Side-chain requirements of a minibinder for a NADAR domain-containing protein

The site on this NADAR domain-containing protein from Agaricomycetidae posed a problem of mixed chemistry. Aromatic and aliphatic side chains lay among acidic and amide groups, so a binder had to cover nonpolar surface while leaving polar atoms with partners or access to water. All structures and binding effects described here were inferred by computation, and none was observed experimentally.

Target sequence: MPVPEPAEPSPPVIPDTRPDIPPSVIRITFDNEYRDFCNHSFHRVLYNNQTYDTAMHLFEAMKFLPDNPQIADNIRLCKNIGDVFPLSANFAQYQRSDWGDVHKTILEEVLYHKYGQNPDVRNLLLSTGSAELVYSDPNDSYWGEGPGGQGQNHLGKALMRVRERLKAMGYKK

Starting binder, a helical protein of 68 residues: KKYSSVDDLDDYNKSNLNRAIFLYLLRKKESGDGSDDDDILKRYAKVFGLSYELFVKVFKKIEKRFFQ

The predicted pose of the binder on its target:
């Protein structure tokens, strides 16, 4: 399991003269400046000595670990992100039986690896300060905010927890 | 398990359905190939316990948003 890089001292940041106050709520869409917080972004993740092309590859592969490592490997080796869900769906009957209990914890760990290992998106995540992060998808009331903003936003919650874990490790904006 | 409406899926499975369709569409856009893959779409419907006709209704809704 890779260890995040130790924090390096940063030079003092002299802000440019414009006010740059982060908003209290930041919305994540697939096409705005926070699009790389989506799990399909091309940010490789090393996990258990194997490389996954995206957080999505790893999250879907973990449905089949530890009991079906060959299925997890087929998912890992998908070159086109669009093939990941058809492949995992094809093997849904072999998914770990506790997935319903663990998938939110697993997502947080996947994201911890993504942001621990990829400085560009780590710095973007830290730049959000203490803002509430909202996955803005009106068709997704579980991971996102849903059509009326009443969704559970579990992706945003996982990102905020990862942001706090990275701060605790000594990383700074 | 078969559902007579998409609204009978719980929020987690509705999210998974939405994401599956989104990534299928993303694959089509990235490949530049508009080839139909009805076999994949029929597998998706089956996995979520939906008739192909119900699945296609959700697919068209998301496809419309994806290309806006």

Each candidate was made from, and compared with, the template, meaning the best design up to that point. All mutations were in the binder.

(1) Isoleucine in place of Asp11, with arginine in place of Leu26, was predicted to diminish binding. Both lay in helix 1. Ile11 kept the contact with target Tyr142 and added Ser141 and Gln152, while Arg26 added a hydrogen bond to the existing packing against target His40. Binder Phe22 lost contact with that histidine, but the contacts did not clearly explain the decline.

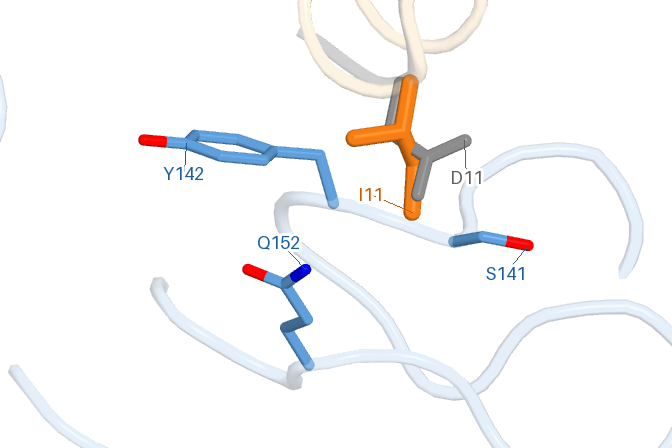
Isoleucine (orange) in place of Asp11 (gray), with target Ser141, Tyr142 and Gln152 in blue. Only one of the repeated predictions is pictured each time, with dashes for its possible hydrogen bonds; the text follows the consensus of the predictions, so the two can differ.

(2) Tyrosine in place of Arg43 and alanine in place of Val47, both in helix 2, were predicted to boost binding. Arginine had only grazed target Asn90, whereas tyrosine rested against it and Pro86. Position 47 shifted from target Ala89 to Pro86. Better coverage of the nonpolar proline ring may have outweighed a lost salt bridge between binder Arg27 and target Asp83, though neither mutation could be credited alone. This candidate became the template.

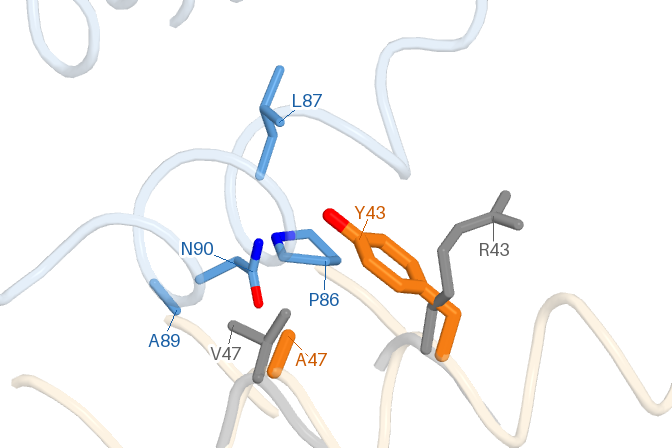
Tyrosine in place of Arg43 and alanine in place of Val47 near target Pro86, Ala89 and Asn90, with the earlier binder superimposed on the new pose.

(3) Leucine in place of Tyr44, in helix 2, was predicted to diminish binding. Tyrosine had hydrogen-bonded to target Asp83 and the Gly82 backbone while lying against Pro86. Leucine, lacking a hydroxyl, kept only the proline contact. Losing those bonds without polar replacements elsewhere probably contributed.

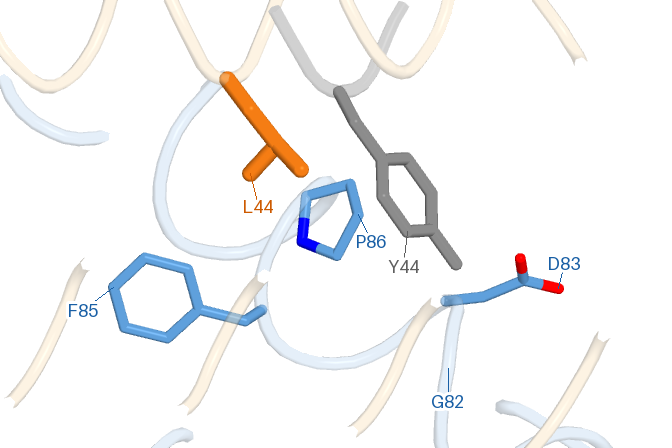
Leucine in place of Tyr44, with target Gly82, Asp83, Phe85 and Pro86.

(4) A candidate with isoleucine in place of Leu26 and arginine in place of Tyr44 was predicted to diminish binding greatly. Position 26 brushed target His40 as before. Arg44 still reached target Gly82 and Pro86 and formed a salt bridge with Asp83, while binder Ala20 lost its contact with the proline. A flexible, charged chain may have substituted poorly for a ring, but the contacts hardly explained so large an effect.

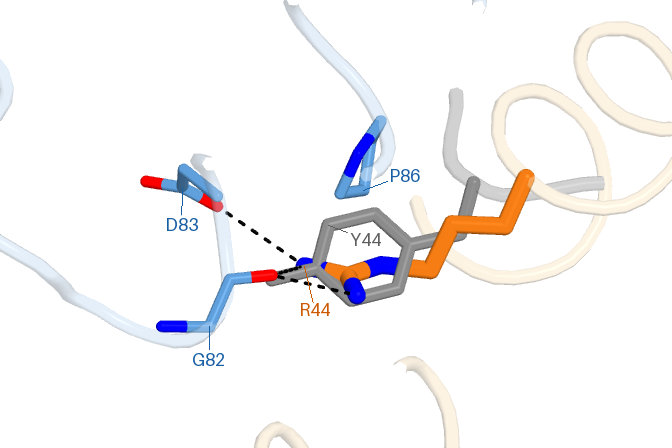
Arginine in place of Tyr44, beside target Gly82, Asp83 and Pro86.

(5) With aspartate in place of Tyr12 and phenylalanine in place of Tyr43, predicted binding was essentially unchanged, and the template was retained. In helix 1, Tyr12 had hydrogen-bonded to target Lys63 and Trp99 and lain against Tyr142 and Trp143. Aspartate instead made a salt bridge with target Lys63 and a hydrogen bond to Trp143, perhaps offsetting the lost aromatic packing. Phe43 preserved contact with target Pro86 and Asn90, suggesting that the hydroxyl there mattered little.

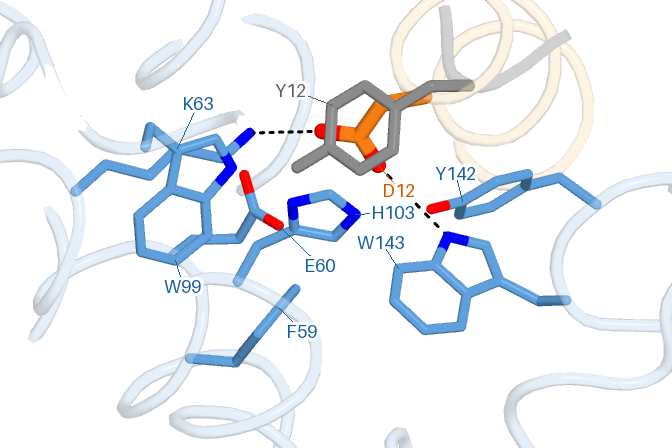
Aspartate in place of Tyr12, among target residues including Lys63, Trp99, Tyr142 and Trp143.

(6) Valine in place of Phe22, together with histidine in place of Leu23, was predicted to diminish binding sharply. Of these helix 1 neighbours, Val22 still met target Phe30, while His23 kept target His40 and Met56 but lost Ile81. A polar ring may have suited this largely nonpolar patch poorly, although the smaller side chain at 22 could have shared responsibility.

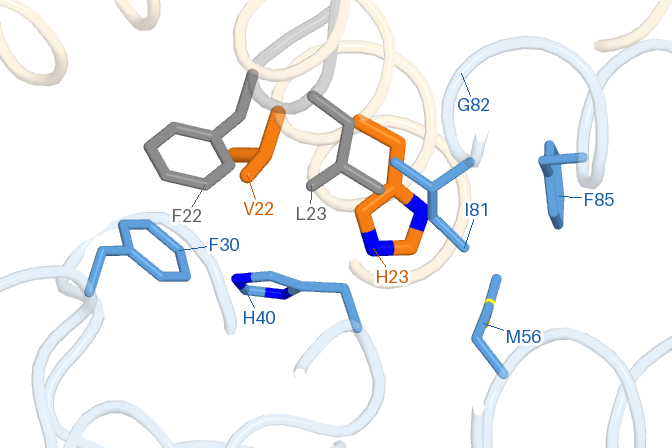
Histidine in place of Leu23 and valine in place of Phe22, near target Phe30, His40, Met56 and Ile81.

(7) Threonine in place of Ala20, in helix 1, was predicted to boost binding. Alanine had touched target Phe85 and Pro86, whereas threonine touched only the proline. The slightly larger side chain may have fitted more snugly there, but the contacts alone did not explain the gain. The mutation was carried forward.

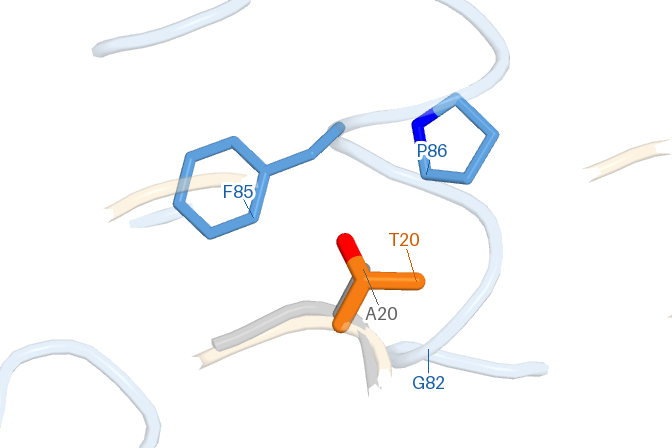
Threonine in place of Ala20, with target Gly82, Phe85 and Pro86.

(8) Introducing glutamate in place of Asp11 and aspartate in place of Asn18 was predicted to diminish binding. Position 11 stayed against target Tyr142. Further along helix 1, Asn18 had hydrogen-bonded to the backbone of target Asn139, a residue that aspartate scarcely reached. Aspartate lacks the amide's hydrogen-bond donor, a plausible cause that was not tested separately.

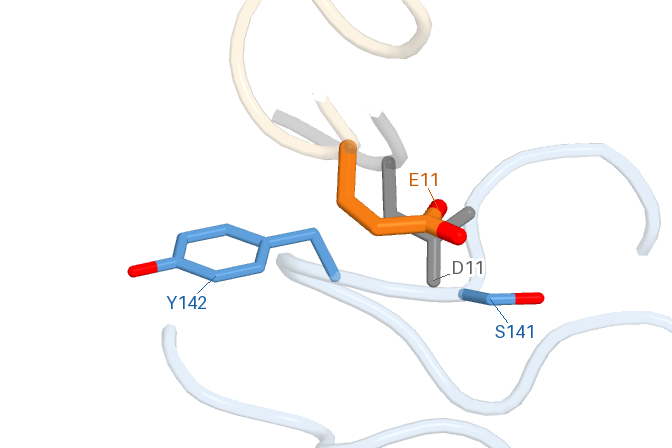
Glutamate in place of Asp11, beside target Ser141 and Tyr142.

(9) Glutamine in place of Ala47 was predicted to diminish binding greatly. It kept alanine's contact with target Pro86 and extended to Asn90, but binder Tyr43 came away from the proline. The longer side chain probably crowded its neighbour one helical turn away.

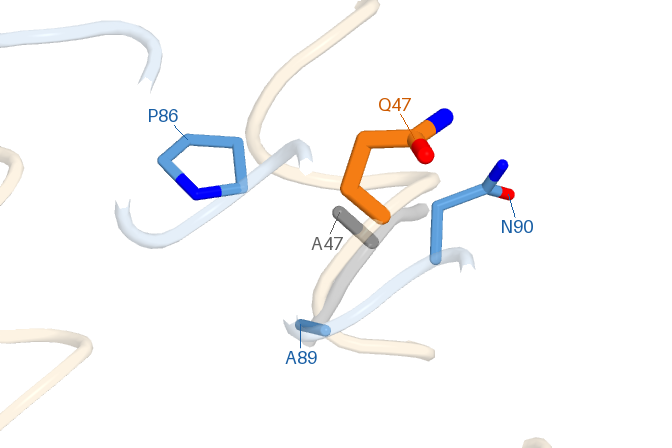
Glutamine in place of Ala47, with target Pro86, Ala89 and Asn90.

(10) Together, isoleucine in place of Leu23 and methionine in place of Ile40 were predicted to diminish binding steeply. Ile23 retained target Met56, Ile81 and Gly82 but lost target His40. Binder position 40, in helix 2, merely exchanged a marginal contact with target Asp83 for one with Asn80. This suggested that shape mattered at 23, since isoleucine is as nonpolar as leucine but branches nearer the backbone.

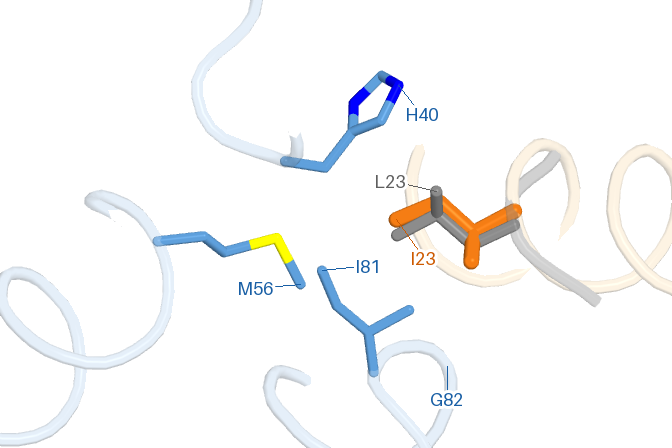
Isoleucine in place of Leu23, with target His40, Met56, Ile81 and Gly82.

(11) Methionine in place of Ala47, paired with valine in place of Arg65, was predicted to diminish binding greatly. Met47 reached beyond target Pro86 to Leu87 and Asn90, and binder Tyr43 again lost the proline. In helix 3, valine could not reproduce arginine's hydrogen bond to target Asn139. Either mutation could have contributed, though the pattern at 47 resembled that of glutamine.

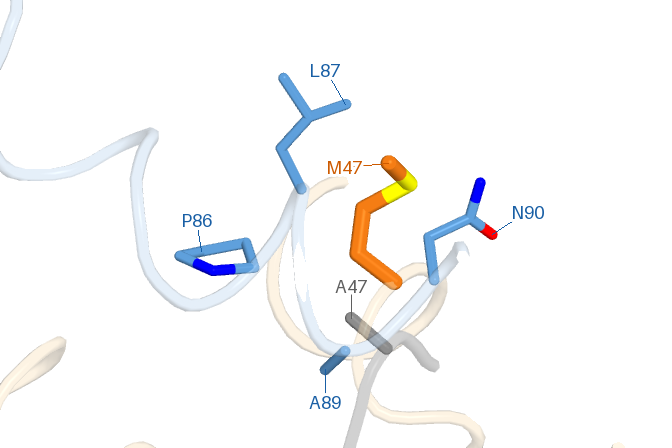
Methionine in place of Ala47, near target Pro86, Leu87, Ala89 and Asn90.

(12) Threonine in place of Arg19 and leucine in place of Ile62 left predicted binding about level, and neither was kept. In helix 1, Thr19 maintained contact with target Phe85 but gave up arginine's hydrogen bond to Tyr135 and salt bridge with Asp137. Position 62, in helix 3, remained at the fringe of target Asn139. Arginine's polar bonds may have done little more than repay the cost of removing water from its charge.

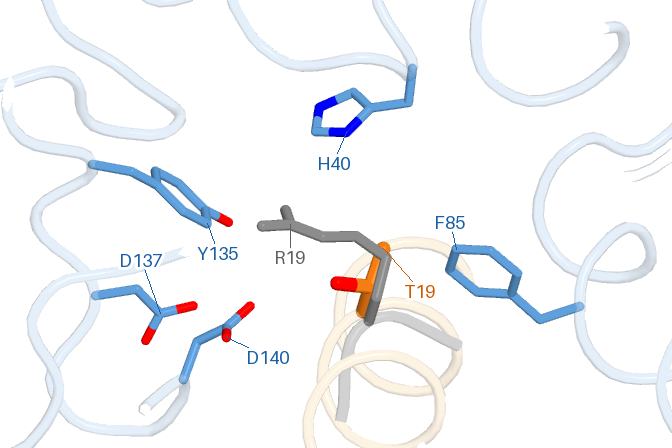
Threonine in place of Arg19, near target Phe85, Tyr135 and Asp137.

(13) The combination of glycine in place of Tyr44 and tyrosine in place of Arg65 was predicted to diminish binding. Glycine gave up the contacts with target Gly82, Asp83 and Pro86, and may also have loosened helix 2. Tyr65 traded a hydrogen bond to target Asn139 for packing against Phe30 and Pro138, which apparently did not compensate.

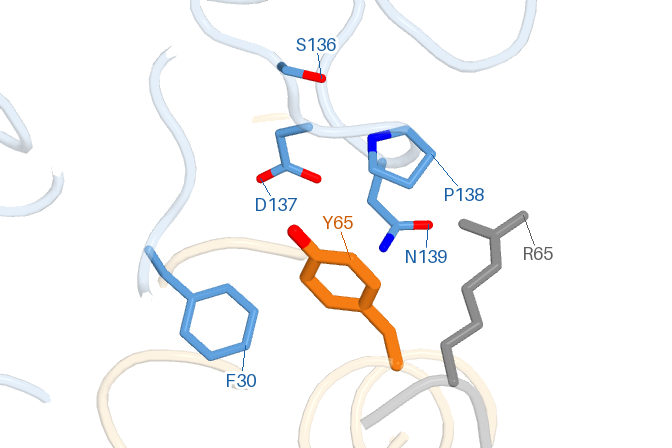
Tyrosine in place of Arg65, near target Phe30, Pro138 and Asn139.

(14) Threonine in place of Ser15 and alanine in place of Leu23, both in helix 1, were predicted to diminish binding severely. Serine had hydrogen-bonded to target Asp140, and leucine had spanned target His40, Met56, Ile81 and Gly82. The candidate could not be placed reliably on the target, so its contacts were unknown. Loss of leucine's bulk was a plausible but unproven cause.

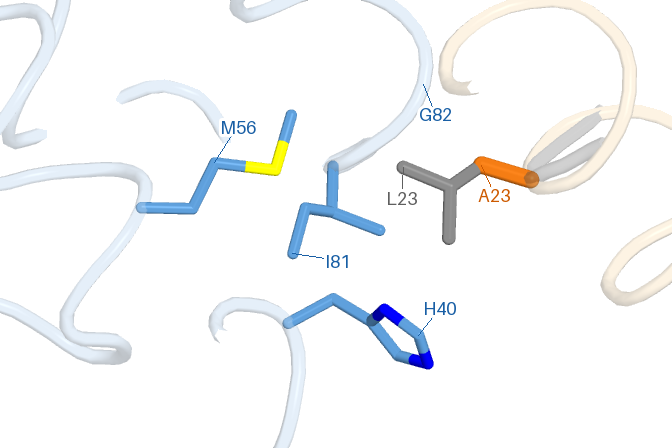
Alanine in place of Leu23, overlaid on the earlier design's pose beside target His40, Met56, Ile81 and Gly82.

(15) Asparagine in place of Tyr44, with glutamate in place of Arg65, had no appreciable effect on predicted binding, so the template stood. Asn44 kept target Pro86 but lost the hydrogen bonds to Gly82 and Asp83. Glu65, like arginine, bonded to target Asn139. New contacts may have compensated: binder Lys61 hydrogen-bonded to that asparagine, binder Ile62 settled against it, and binder Phe66 met target Phe30.

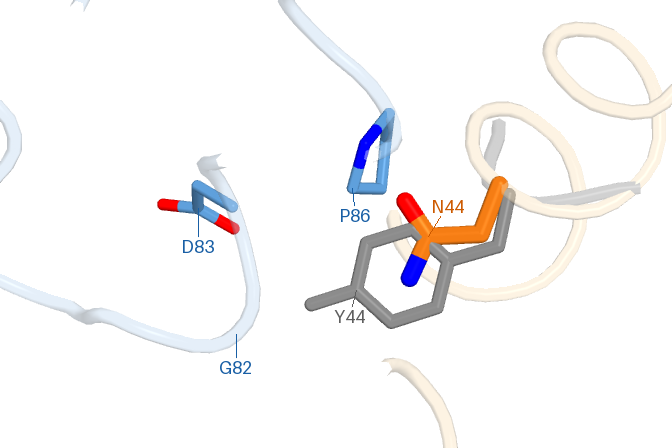
Asparagine in place of Tyr44, with target Gly82, Asp83 and Pro86.

(16) A candidate with methionine in place of Arg19 and glutamate in place of Ser31 was predicted to boost binding. Methionine gave up the polar bonds to target Tyr135 and Asp137, kept Phe85 and added Phe30 and His40. Its flexible, nonpolar chain plausibly suited these rings. Position 31, in helix 1, made no lasting target contact before or after, although an indirect contribution could not be excluded. Both mutations entered the template.

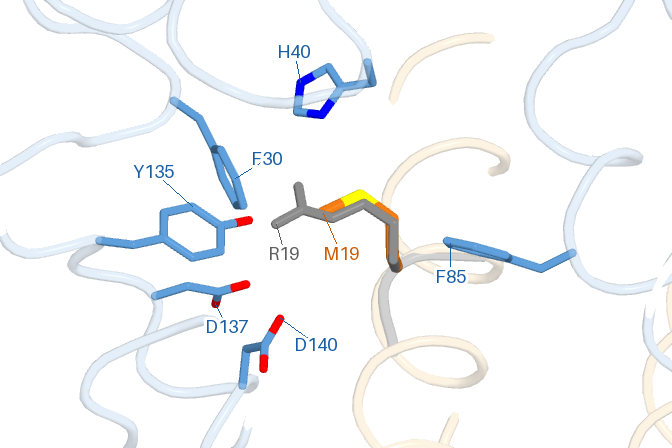
Methionine in place of Arg19, among target Phe30, His40, Phe85, Tyr135 and Asp137.

(17) Methionine in place of Tyr43 and leucine in place of Ala47 were together predicted to diminish binding. Unlike tyrosine, which had covered target Pro86, Met43 found no stable partner. Leu47 kept the proline and gained packing and a backbone hydrogen bond with target Asn90. Once more, a larger residue at 47 accompanied lost packing at 43, though here both had been mutated.

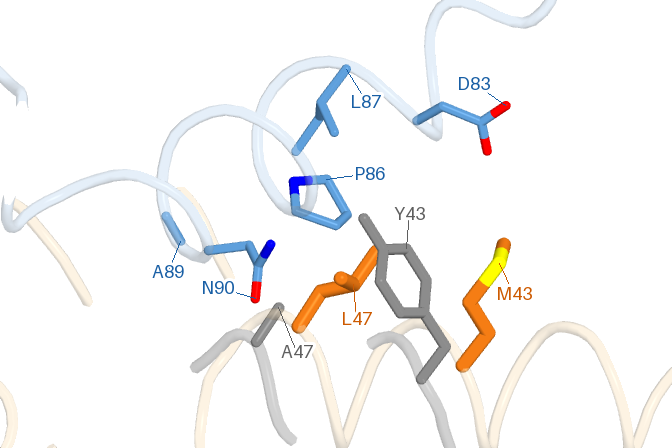
Leucine in place of Ala47 and methionine in place of Tyr43, near target Pro86, Ala89 and Asn90.

(18) Serine in place of Leu23 was predicted to diminish binding greatly. The small, polar side chain lost target Met56 and only skimmed His40, Ile81 and Gly82. Binder Met19, Phe48 and Ile62 also lost contacts, suggesting that leucine helped to seat the wider interface.

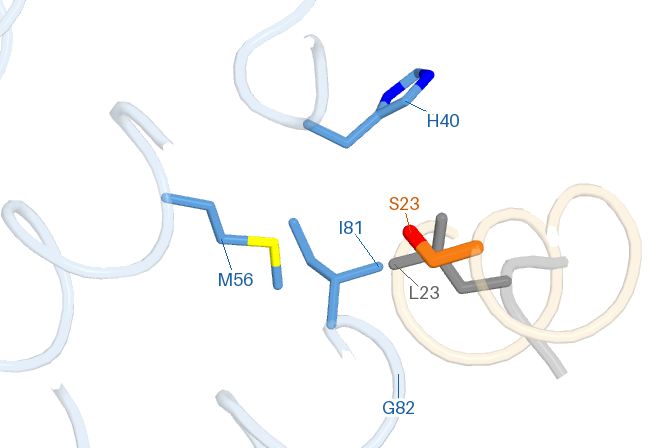
Serine in place of Leu23, with target His40, Met56, Ile81 and Gly82.

Candidate 16 was the best design overall, with a confidently modelled interface and predicted binding far better than that of the starting binder. It carried the new residues Met19, Thr20, Glu31, Tyr43 and Ala47.

Final sequence: KKYSSVDDLDDYNKSNLNMTIFLYLLRKKEEGDGSDDDDILKYYAKAFGLSYELFVKVFKKIEKRFFQ

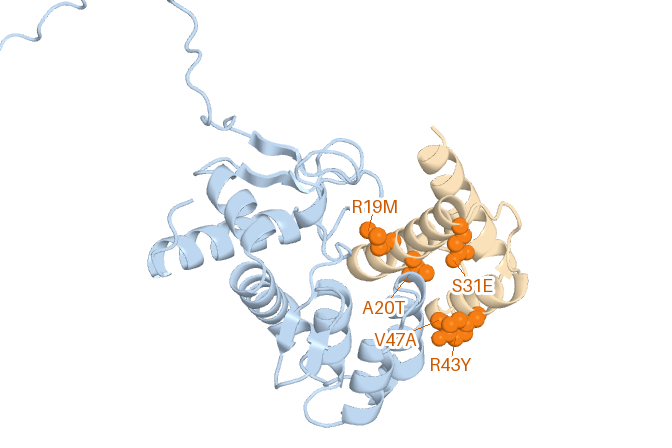
The final complex, with the target in pale blue, the binder in pale orange and side chains that differ from the start as orange spheres.

On binder helix 1, the predictions most clearly favored leucine at 23, against target His40, Met56, Ile81 and Gly82. Every candidate with a smaller, polar or differently branched replacement fared much worse, although only serine was tested alone. They also favored threonine at 20 against target Pro86 and, on the evidence of paired mutations, methionine at 19 among the target's rings and an amide at 18 beside target Asn139. Binder Tyr12 and Ser15 supplied hydrogen bonds to target Trp99 and Asp140, respectively, though aspartate at 12 was tolerated in one pairing.

On helix 2, the predictions favored surrounding target Pro86 with an aromatic ring at 43, a small alanine at 47 and a tyrosine at 44 that also bonded to target Gly82 and Asp83. They disfavored long side chains at 47, even when these added contacts, and removal of binder Tyr44 without compensating polar contacts elsewhere.